The binder covers a surface of the bacterial sulfurtransferase-like selenium metabolism protein YedF where hydrophobic strand residues and exposed loop backbone lie among charged helical side chains. It is a 74-residue minibinder that meets this surface with two helices and the loop between them. All structures and binding effects described here are computed predictions, not measurements.

Target sequence: MSLESTIMDSGTILVFTRNGLGEGPAELQQKLAVKFLQLNLEAGTLPAKILFYTDGVKLACDGSPVIDQLRAMSARGVELILCSTCLDYYALREQVQVGIVGGMPDIIEALAHAQKVISL

Starting binder sequence: QMMNLTPEEEEVERLRAERKALYRKIKRNAEERGVPAAEMSDEDMAAEAAFARRQRAFNKRRRAAELRRMLGLQ

Here is the predicted structure of the unmutated complex.
């Protein structure tokens, strides 16, 4: 698959609401999340921000298979915002490995200013 | 032994260390008060906000530099 066409740019925000990509068996969801993030990192097709809420916050916490990819994206300027309410619900704040904790106002502002939102 | 890190790489490592220390402190403070970590003191909430501002500022600079590099701009 070629990622040279620009499907993600400085106006694009990704949203993870699941602990992986799509809906299906957990192992498949996580394998697809690894592939999606790795291929875009390699191609340099980076969103402006990635938002994580509900189960999606788990991707930025201990045990996630995508921590290295998320860290690499953050190092290249992608802003990673984790839902505070979700982290508190799952008791995951101390397990955050990458990104920043934000409130619903931060998430609303990010979505409102996005030119394109891709929900994964 | 010491690695030869660029200023940007040094800041990445500093931010990682700051995040780890921040959440360890928040956990300790909550345990000392006998409450869940989600019930942060005003001081801990301010520290979390300050870290988020530093991380956000770093990400903004890196994104601008990344876009300039990809487009060949100065």
């Amino acid at each position: 698959m070629s990622l040279e066409s620009t499907i993600m740019d400085s106006g694009t925000i990704l949203v993870f609401t699941r602990n992986g990509l799509g809906e299906g068996p957990a192992e498949l969801q996580q394998k697809l999340a690894v592939k999606f993030l790795q291929l875009n990192l390699e191609a340099g097709t980076l969103p402006a921000k990635i938002l994580f809420y509900t189960d999606g916050v788990k991707l930025a916490c201990d045990g996630s298979p995508v921590i290295d990819q998320l860290r690499a994206m953050s190092a290249r300027g992608v802003e990673l915002i984790l839902c505070s309410t979700c982290l508190d619900y799952y008791a995951l704040r101390e397990q955050v490995q990458v990104g920043i904790v934000g409130g619903m106002p931060d998430i609303i502002e990010a979505l409102a200013h996005a030119q394109k939102v891709i929900s994964l | 032994q010491m690695m030869n890190l660029t200023p940007e790489e040094e800041e990445v490592e500093r931010l990682r260390a700051e995040r780890k220390a921040l959440y360890r402190k928040i956990k300790r403070n909550a345990e000392e008060r006998g409450v869940p970590a989600a019930e942060m003191s005003d001081e801990d909430m301010a520290a979390e906000a300050a870290f988020a501002r530093r991380q956000r500022a770093f990400n903004k600079r890196r994104r601008a530099a990344e876009l300039r590099r990809m487009l060949g701009l100065q």

Each round mutates the working design, the best binder up to that point. Residues belong to the binder unless assigned to the target.

Round 1 makes Tyr23Phe + Arg63Ala + Glu66Trp, and binding is expected to fall sharply relative to the starting design. Originally, Tyr23 on the first helix rests against target Arg93. On the second, Arg63 hydrogen-bonds to the backbone of target Leu46, and Glu66 forms a salt bridge with target Arg76. The variant cannot be placed reliably, possibly because all three polar groups are lost together.

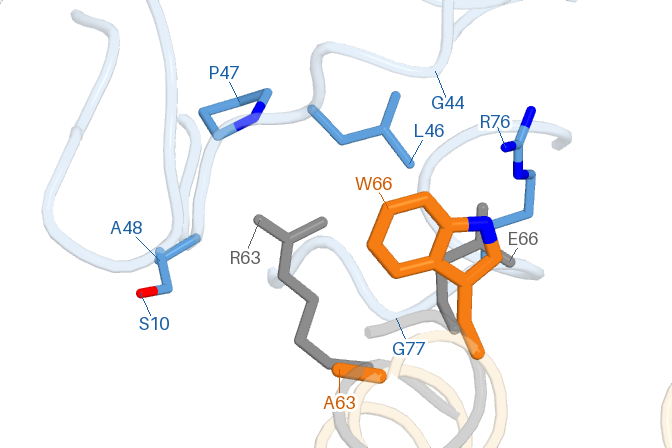
Arg63Ala + Glu66Trp overlaid on the earlier pose near target Leu46 and Arg76, with old side chains gray, new ones orange and target residues blue. Here and below, any dashes link polar atoms that lie close in one sampled model; a bond that most other predictions lack is treated as absent in the text.

In round 2, swapping in Arg19Val + Lys27Tyr + Ala38Leu leaves a much weaker predicted binder. Arg19 normally contacts target Val98 and bonds to the backbone of target Gly99, Lys27 pairs with target Glu94, and Ala38 in the loop touches target Asp88. No dependable pose emerges, but the valine side chain cannot donate that hydrogen bond and tyrosine cannot supply that charge.

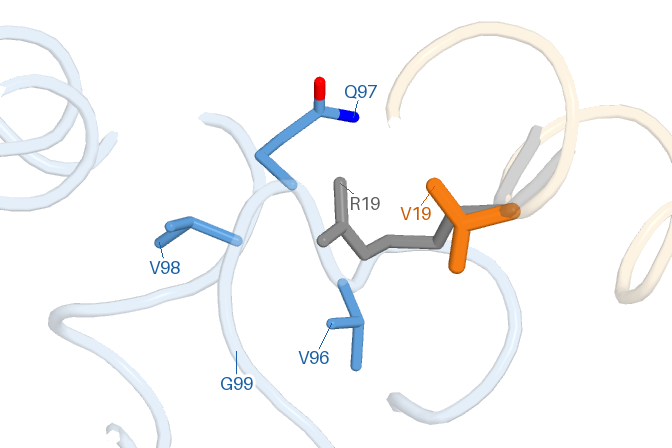
Arg19Val overlaid on the earlier pose beside target Val96 to Gly99.

Round 3 tests Arg16Gln + Ala38Pro, for which the prediction is strongly unfavorable. The first mutation removes a positive charge beside target Arg71, and the second puts a backbone-restricting residue in the loop at target Asp88. The variant has no trustworthy placement from which to separate their effects.

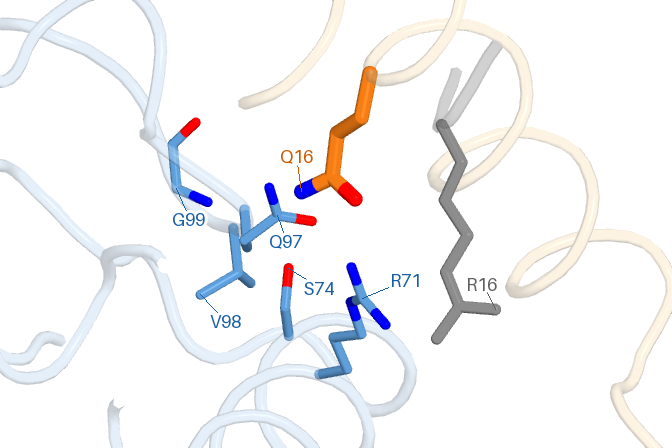
Arg16Gln overlaid on the earlier pose near target Arg71 and Gln97.

After Arg16Gln + Arg63Gln in round 4, modelled binding improves greatly, and this becomes the working design. Gln16 exchanges a likely repulsion from target Arg71 for a hydrogen bond to the backbone of target Gln97. Gln63 lies against target Met8 and bonds to the target backbone at Ala48 and Gly77 instead of Leu46. Elsewhere, Lys27 loses its salt bridge. Since Gln16 is tolerated here, proline is the likelier problem in round 3.

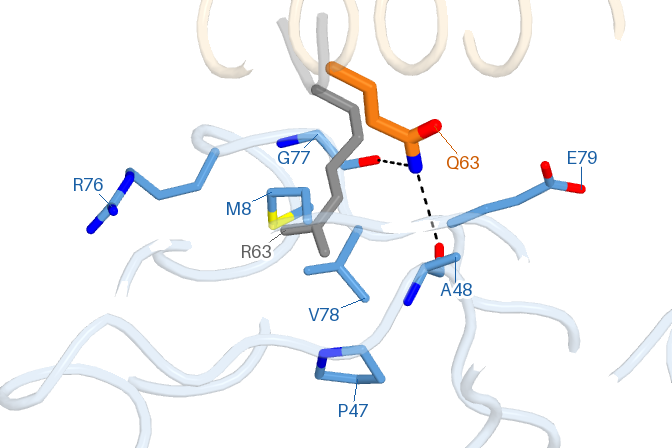
Arg63Gln among target Met8, Ala48 and Gly77.

With Glu48Tyr + Arg56Tyr + Glu66Asp in round 5, binding is expected to drop far below that of the working design. All three original residues form salt bridges from the second helix: Glu48 to target Arg93, Arg56 to target Glu79 and Asp106, and Glu66 to target Arg76. Removing two charges and shortening the reach of the third may explain why no reliable pose is found.

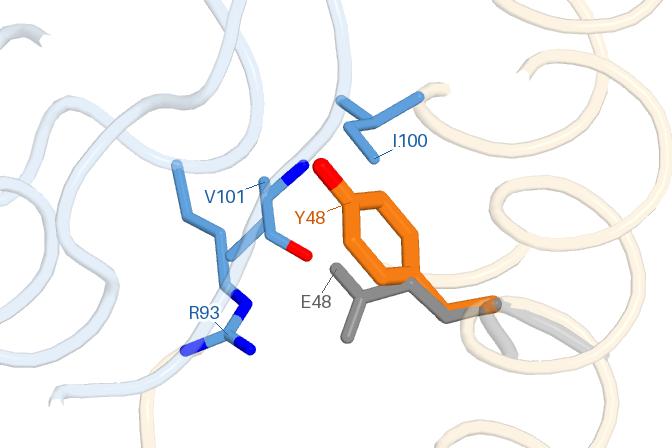
Glu48Tyr overlaid on the earlier pose near target Arg93 and Val101.

Round 6 introduces Lys27Arg + Ala52Asn, leaving a weaker predicted binder. Arg27 restores the salt bridge to target Glu94, while Asn52 keeps alanine's contact with target Ile100 and adds a hydrogen bond to the backbone of target Val101. However, the pose shifts, and Val12, Met40 and Glu48 lose their packing against target Ala75, Arg93 and Val101, respectively. These losses may outweigh the new bonds.

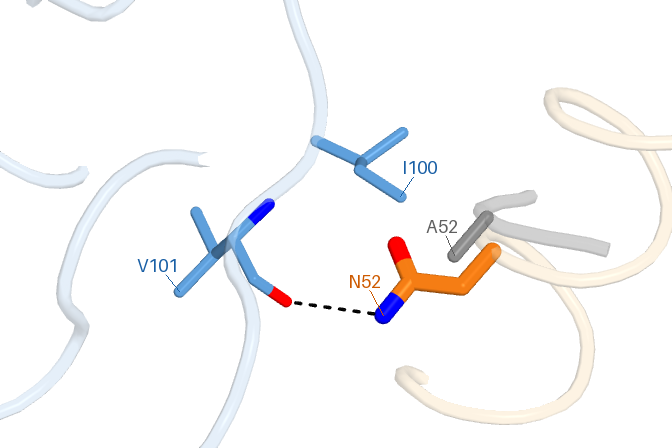
Ala52Asn beside target Ile100 and Val101.

In round 7, Gln16Asp + Ala52Asn + Gln63Arg is computed to be favorable and is carried forward. Asp16 trades glutamine's backbone bond for a salt bridge with target Arg71, complementing the charge that the starting arginine matched. Asn52 again bonds to target Val101. Arg63 bonds to the backbone of target Met8 and packs where glutamine had bonded, and Arg19 gains a bond to the backbone of target Gln97. The gain cannot be assigned to one mutation.

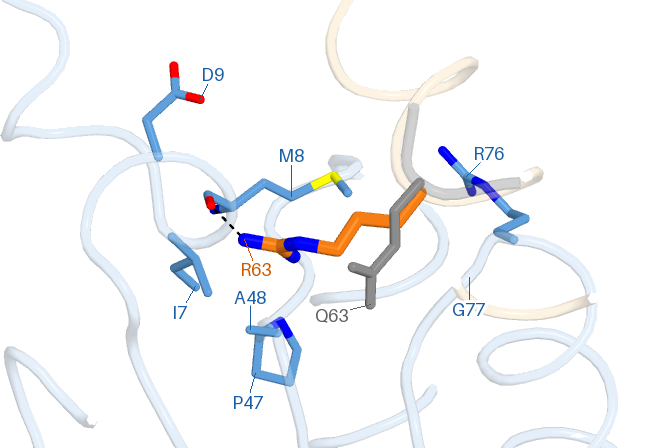
Gln63Arg among target Met8, Ala48 and Gly77.

Following Tyr23Phe + Arg62Trp + Leu67Met in round 8, predicted binding deteriorates severely. In the working design, Tyr23 lies against target Arg93 and Glu94, Arg62 bonds to the backbone of target Ala75, and Leu67 only grazes target Met8 and Asp9. As in round 1, a variant containing Phe23 has no dependable pose. The tyrosine hydroxyl may matter, though tryptophan's bulk could also be responsible.

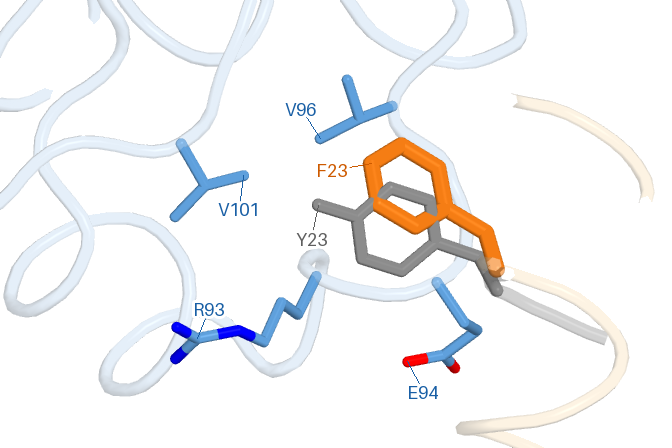
Tyr23Phe overlaid on the earlier pose near target Arg93 and Glu94.

Once Arg19Ala + Arg56Ile + Glu66Asp is applied in round 9, binding is expected to decrease steeply. Alanine cannot reproduce Arg19's contacts along the target loop from Val96 to Gly99, and isoleucine cannot pair with target Glu79 and Asp106. Aspartate also has less reach toward target Arg76. These are inferences from the old contacts, since the variant's placement is uncertain.

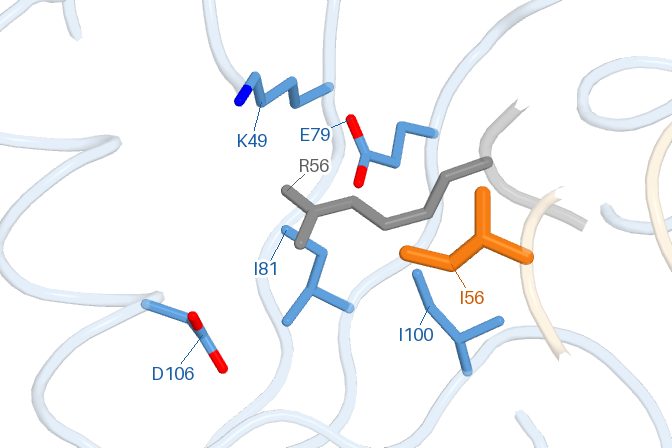
Arg56Ile near target Glu79, Ile100 and Asp106.

Swapping in Lys27Arg + Arg62Ala + Met70Gln in round 10 gives a stronger predicted binder, which becomes the working design. Arg27 adds a salt bridge to target Glu94. Gln70 replaces methionine's packing against target Thr6 and Met8 with a bond to the backbone of target Gly44. Ala62 gives up the bond to target Ala75 and nearly all contact, suggesting that arginine is dispensable here. Glu8, Tyr23 and Asn59 gain packing against target Ala75, Val101 and Glu79, respectively.

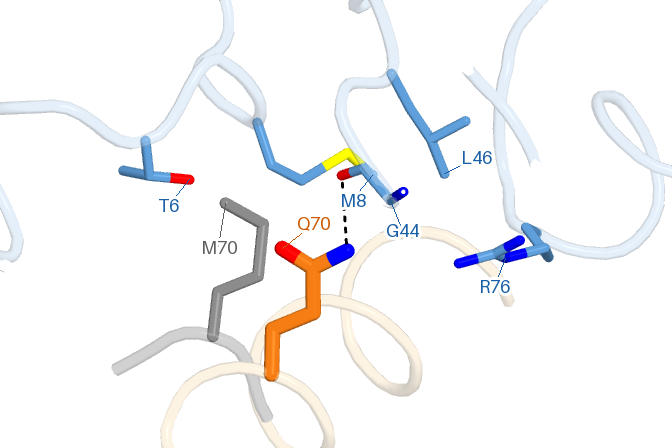
Met70Gln near target Thr6, Met8 and Gly44.

For Tyr23Lys + Arg56Gln + Gln70Lys in round 11, the prediction is highly unfavorable. Lys23 bonds to the backbone of target Val96 but loses the ring's contacts with target Arg93 and Val101. Gln56 offers a hydrogen bond to target Glu79 in place of the salt bridges to target Glu79 and Asp106. Lys70 preserves the bond to target Gly44, so the other two mutations are the likelier causes.

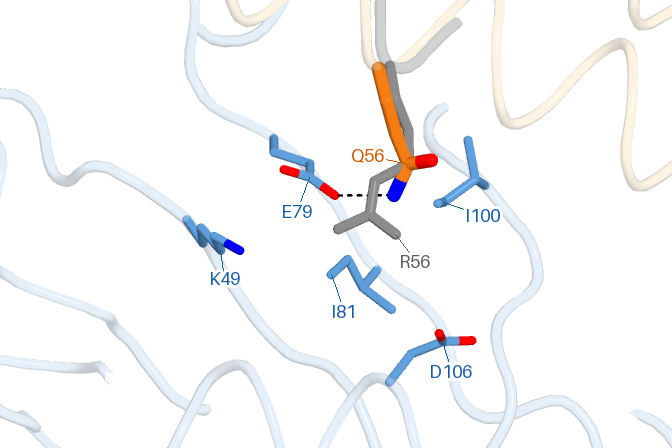
Arg56Gln near target Glu79, Ile100 and Asp106.

After Val12Phe + Asp16Asn + Asn52Tyr in round 12, modelled binding worsens greatly. Phe12 extends valine's contacts with target Arg71 and Ala75 to target Ser74. Neutral Asn16 loses the salt bridge to target Arg71, and Tyr52 touches target Val101 without bonding to its backbone. Arg19 and Lys20 now lie near the like charge of target Arg71. Added aromatic surface appears not to compensate for the lost polar pairing.

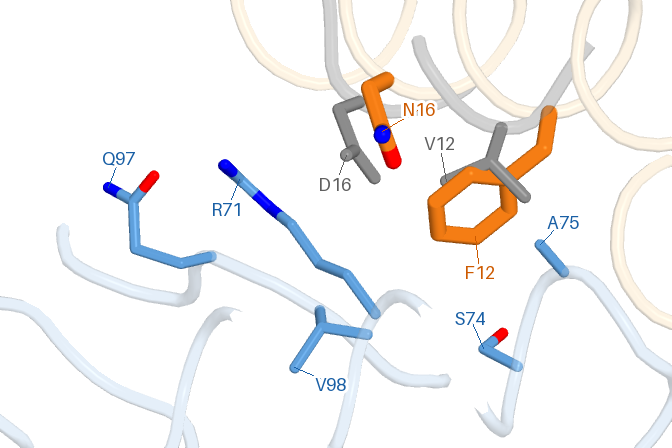
Val12Phe + Asp16Asn near target Arg71, Ser74 and Ala75.

With Glu8Asp + Glu9Asp in round 13, binding is expected to stay about level, and the working design is retained. Glu8 rests against target Ala75 and Glu9 only brushes it, whereas neither shorter aspartate holds a steady contact. This end of the first helix seems to contribute little.

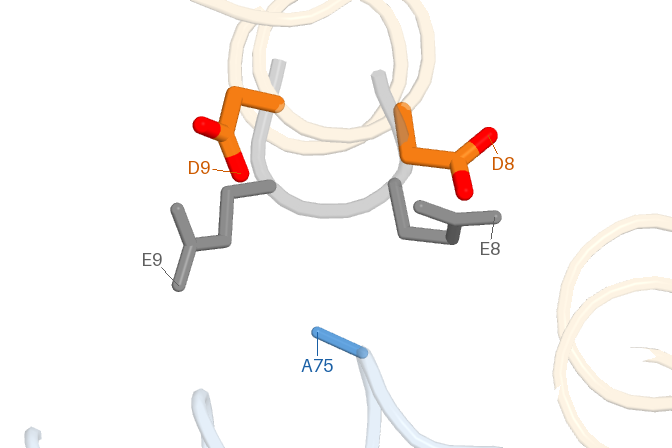
Glu8Asp + Glu9Asp near target Ala75.

Round 14 substitutes Arg19Met + Arg24Glu + Glu66Trp and yields a weaker predicted binder. Met19 still lies along the target loop but cannot bond to the backbone of target Gln97 and Gly99. Trp66 likewise keeps contact with target Leu46 and Arg76 without the salt bridge, and Gln70 loses its bond to target Gly44. Position 24 gives up only a marginal contact with target Glu94. Packing alone seems an incomplete substitute for these bonds.

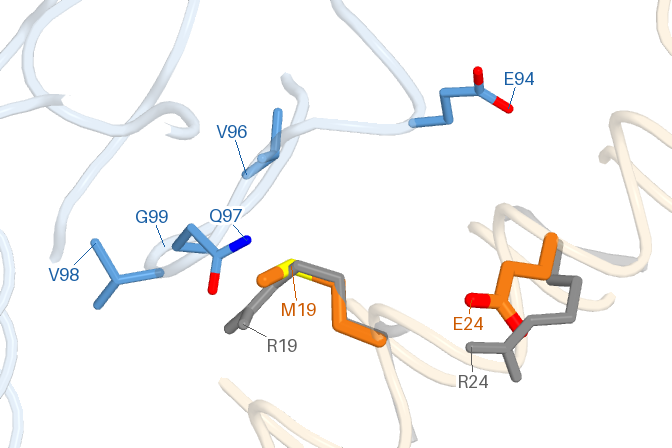
Arg19Met + Arg24Glu near target Glu94 and Val96 to Gly99.

In round 15, Gln55Met + Arg56Thr + Ala62Arg is computed to be very unfavorable. Met55 keeps glutamine's contact with target Ile100, and Arg62 regains packing against target Ala75 and Arg76. The short Thr56 hydrogen-bonds to target Glu79 but loses the salt bridges and the contact with target Ile100, making it the most plausible cause.

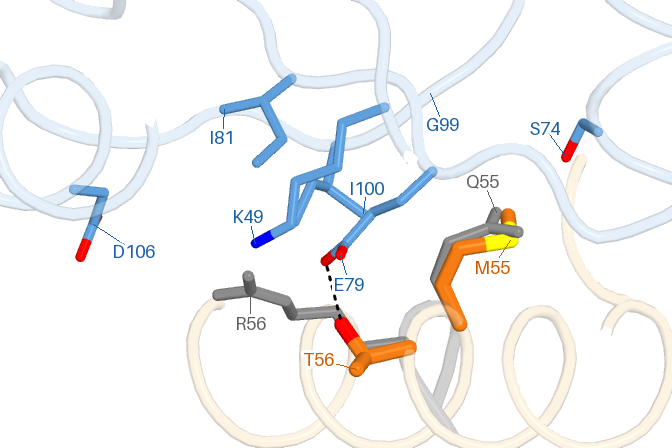
Gln55Met + Arg56Thr near target Glu79, Ile100 and Asp106.

Following Asn52Trp + Gln70Ile in round 16, predicted binding deteriorates sharply. Both original amides bond to the target backbone, at Val101 and Gly44, respectively. Tryptophan may be too large for the first site, and isoleucine has no polar side-chain group for the second, but there is no reliable pose to confirm either explanation.

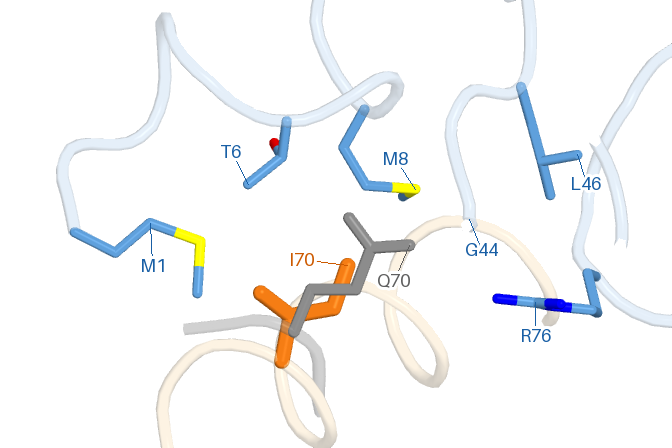
Gln70Ile near target Met8, Gly44 and Leu46.

Once Asp16Ser + Tyr23Gln + Arg24Met is applied in round 17, binding is expected to decrease. Ser16 bonds to the backbone of target Gln97 instead of pairing with target Arg71. Gln23 keeps contact with target Arg93 and Glu94 but not target Val101, and Met24 makes no lasting contact. The lost salt bridge and reduced packing may both contribute.

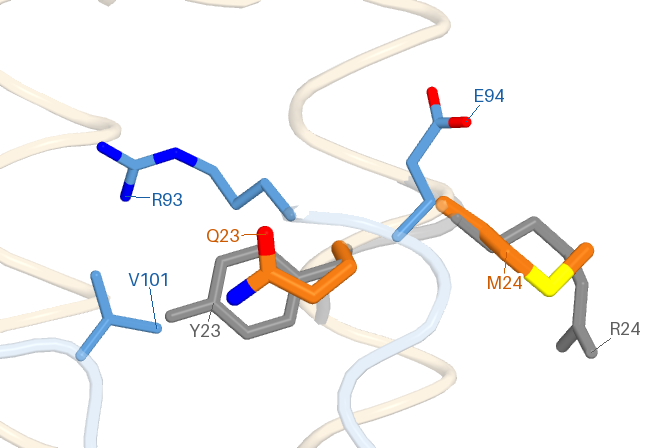
Tyr23Gln + Arg24Met near target Arg93, Glu94 and Val101.

The best design overall comes from round 10 and differs from the start by Arg16Asp + Lys27Arg + Ala52Asn + Arg62Ala + Met70Gln. Its interface is modelled with confidence, and its predicted binding is far better than that of the starting design.

Final binder sequence: QMMNLTPEEEEVERLDAERKALYRKIRRNAEERGVPAAEMSDEDMAAEAAFNRRQRAFNKRARAAELRRQLGLQ

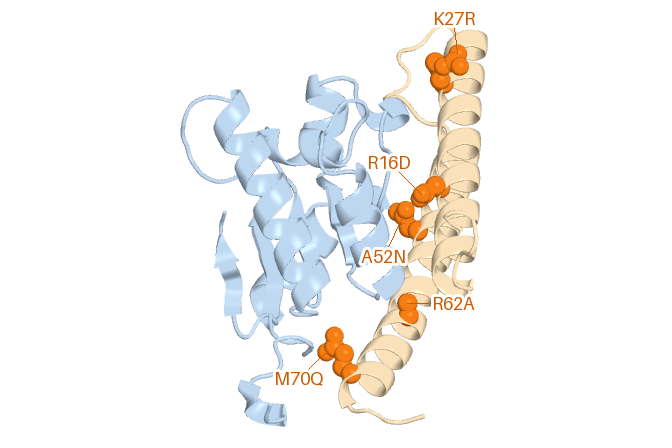
The final complex, with the target pale blue, the binder pale orange and side chains that differ from the start as orange spheres.

Against this target, the predictions favor complementary charges combined with hydrogen bonds to exposed backbone. On the first helix, this means aspartate at 16 opposite target Arg71, arginine at 19 along the target loop ending at Gly99, tyrosine at 23 across target Arg93, Glu94 and Val101, and a basic residue at 27 for target Glu94. On the second, they favor arginine at 56 for target Glu79 and Asp106, and glutamates at 48 and 66 for target Arg93 and Arg76. Amides at 52, 59 and 70, with arginine or glutamine at 63, engage the target backbone. Position 62 can be small, and positions 8 and 9 tolerate shorter acids.

Every variant that replaces Arg56 is predicted to bind far more weakly. The predictions also disfavor replacing Arg19, Tyr23 or Glu66, placing aromatic bulk at 52, and introducing proline at 38. Because mutations always come in groups, these preferences are inferred, but the recurring exchange to avoid is giving up a salt bridge or backbone hydrogen bond for hydrophobic contact alone.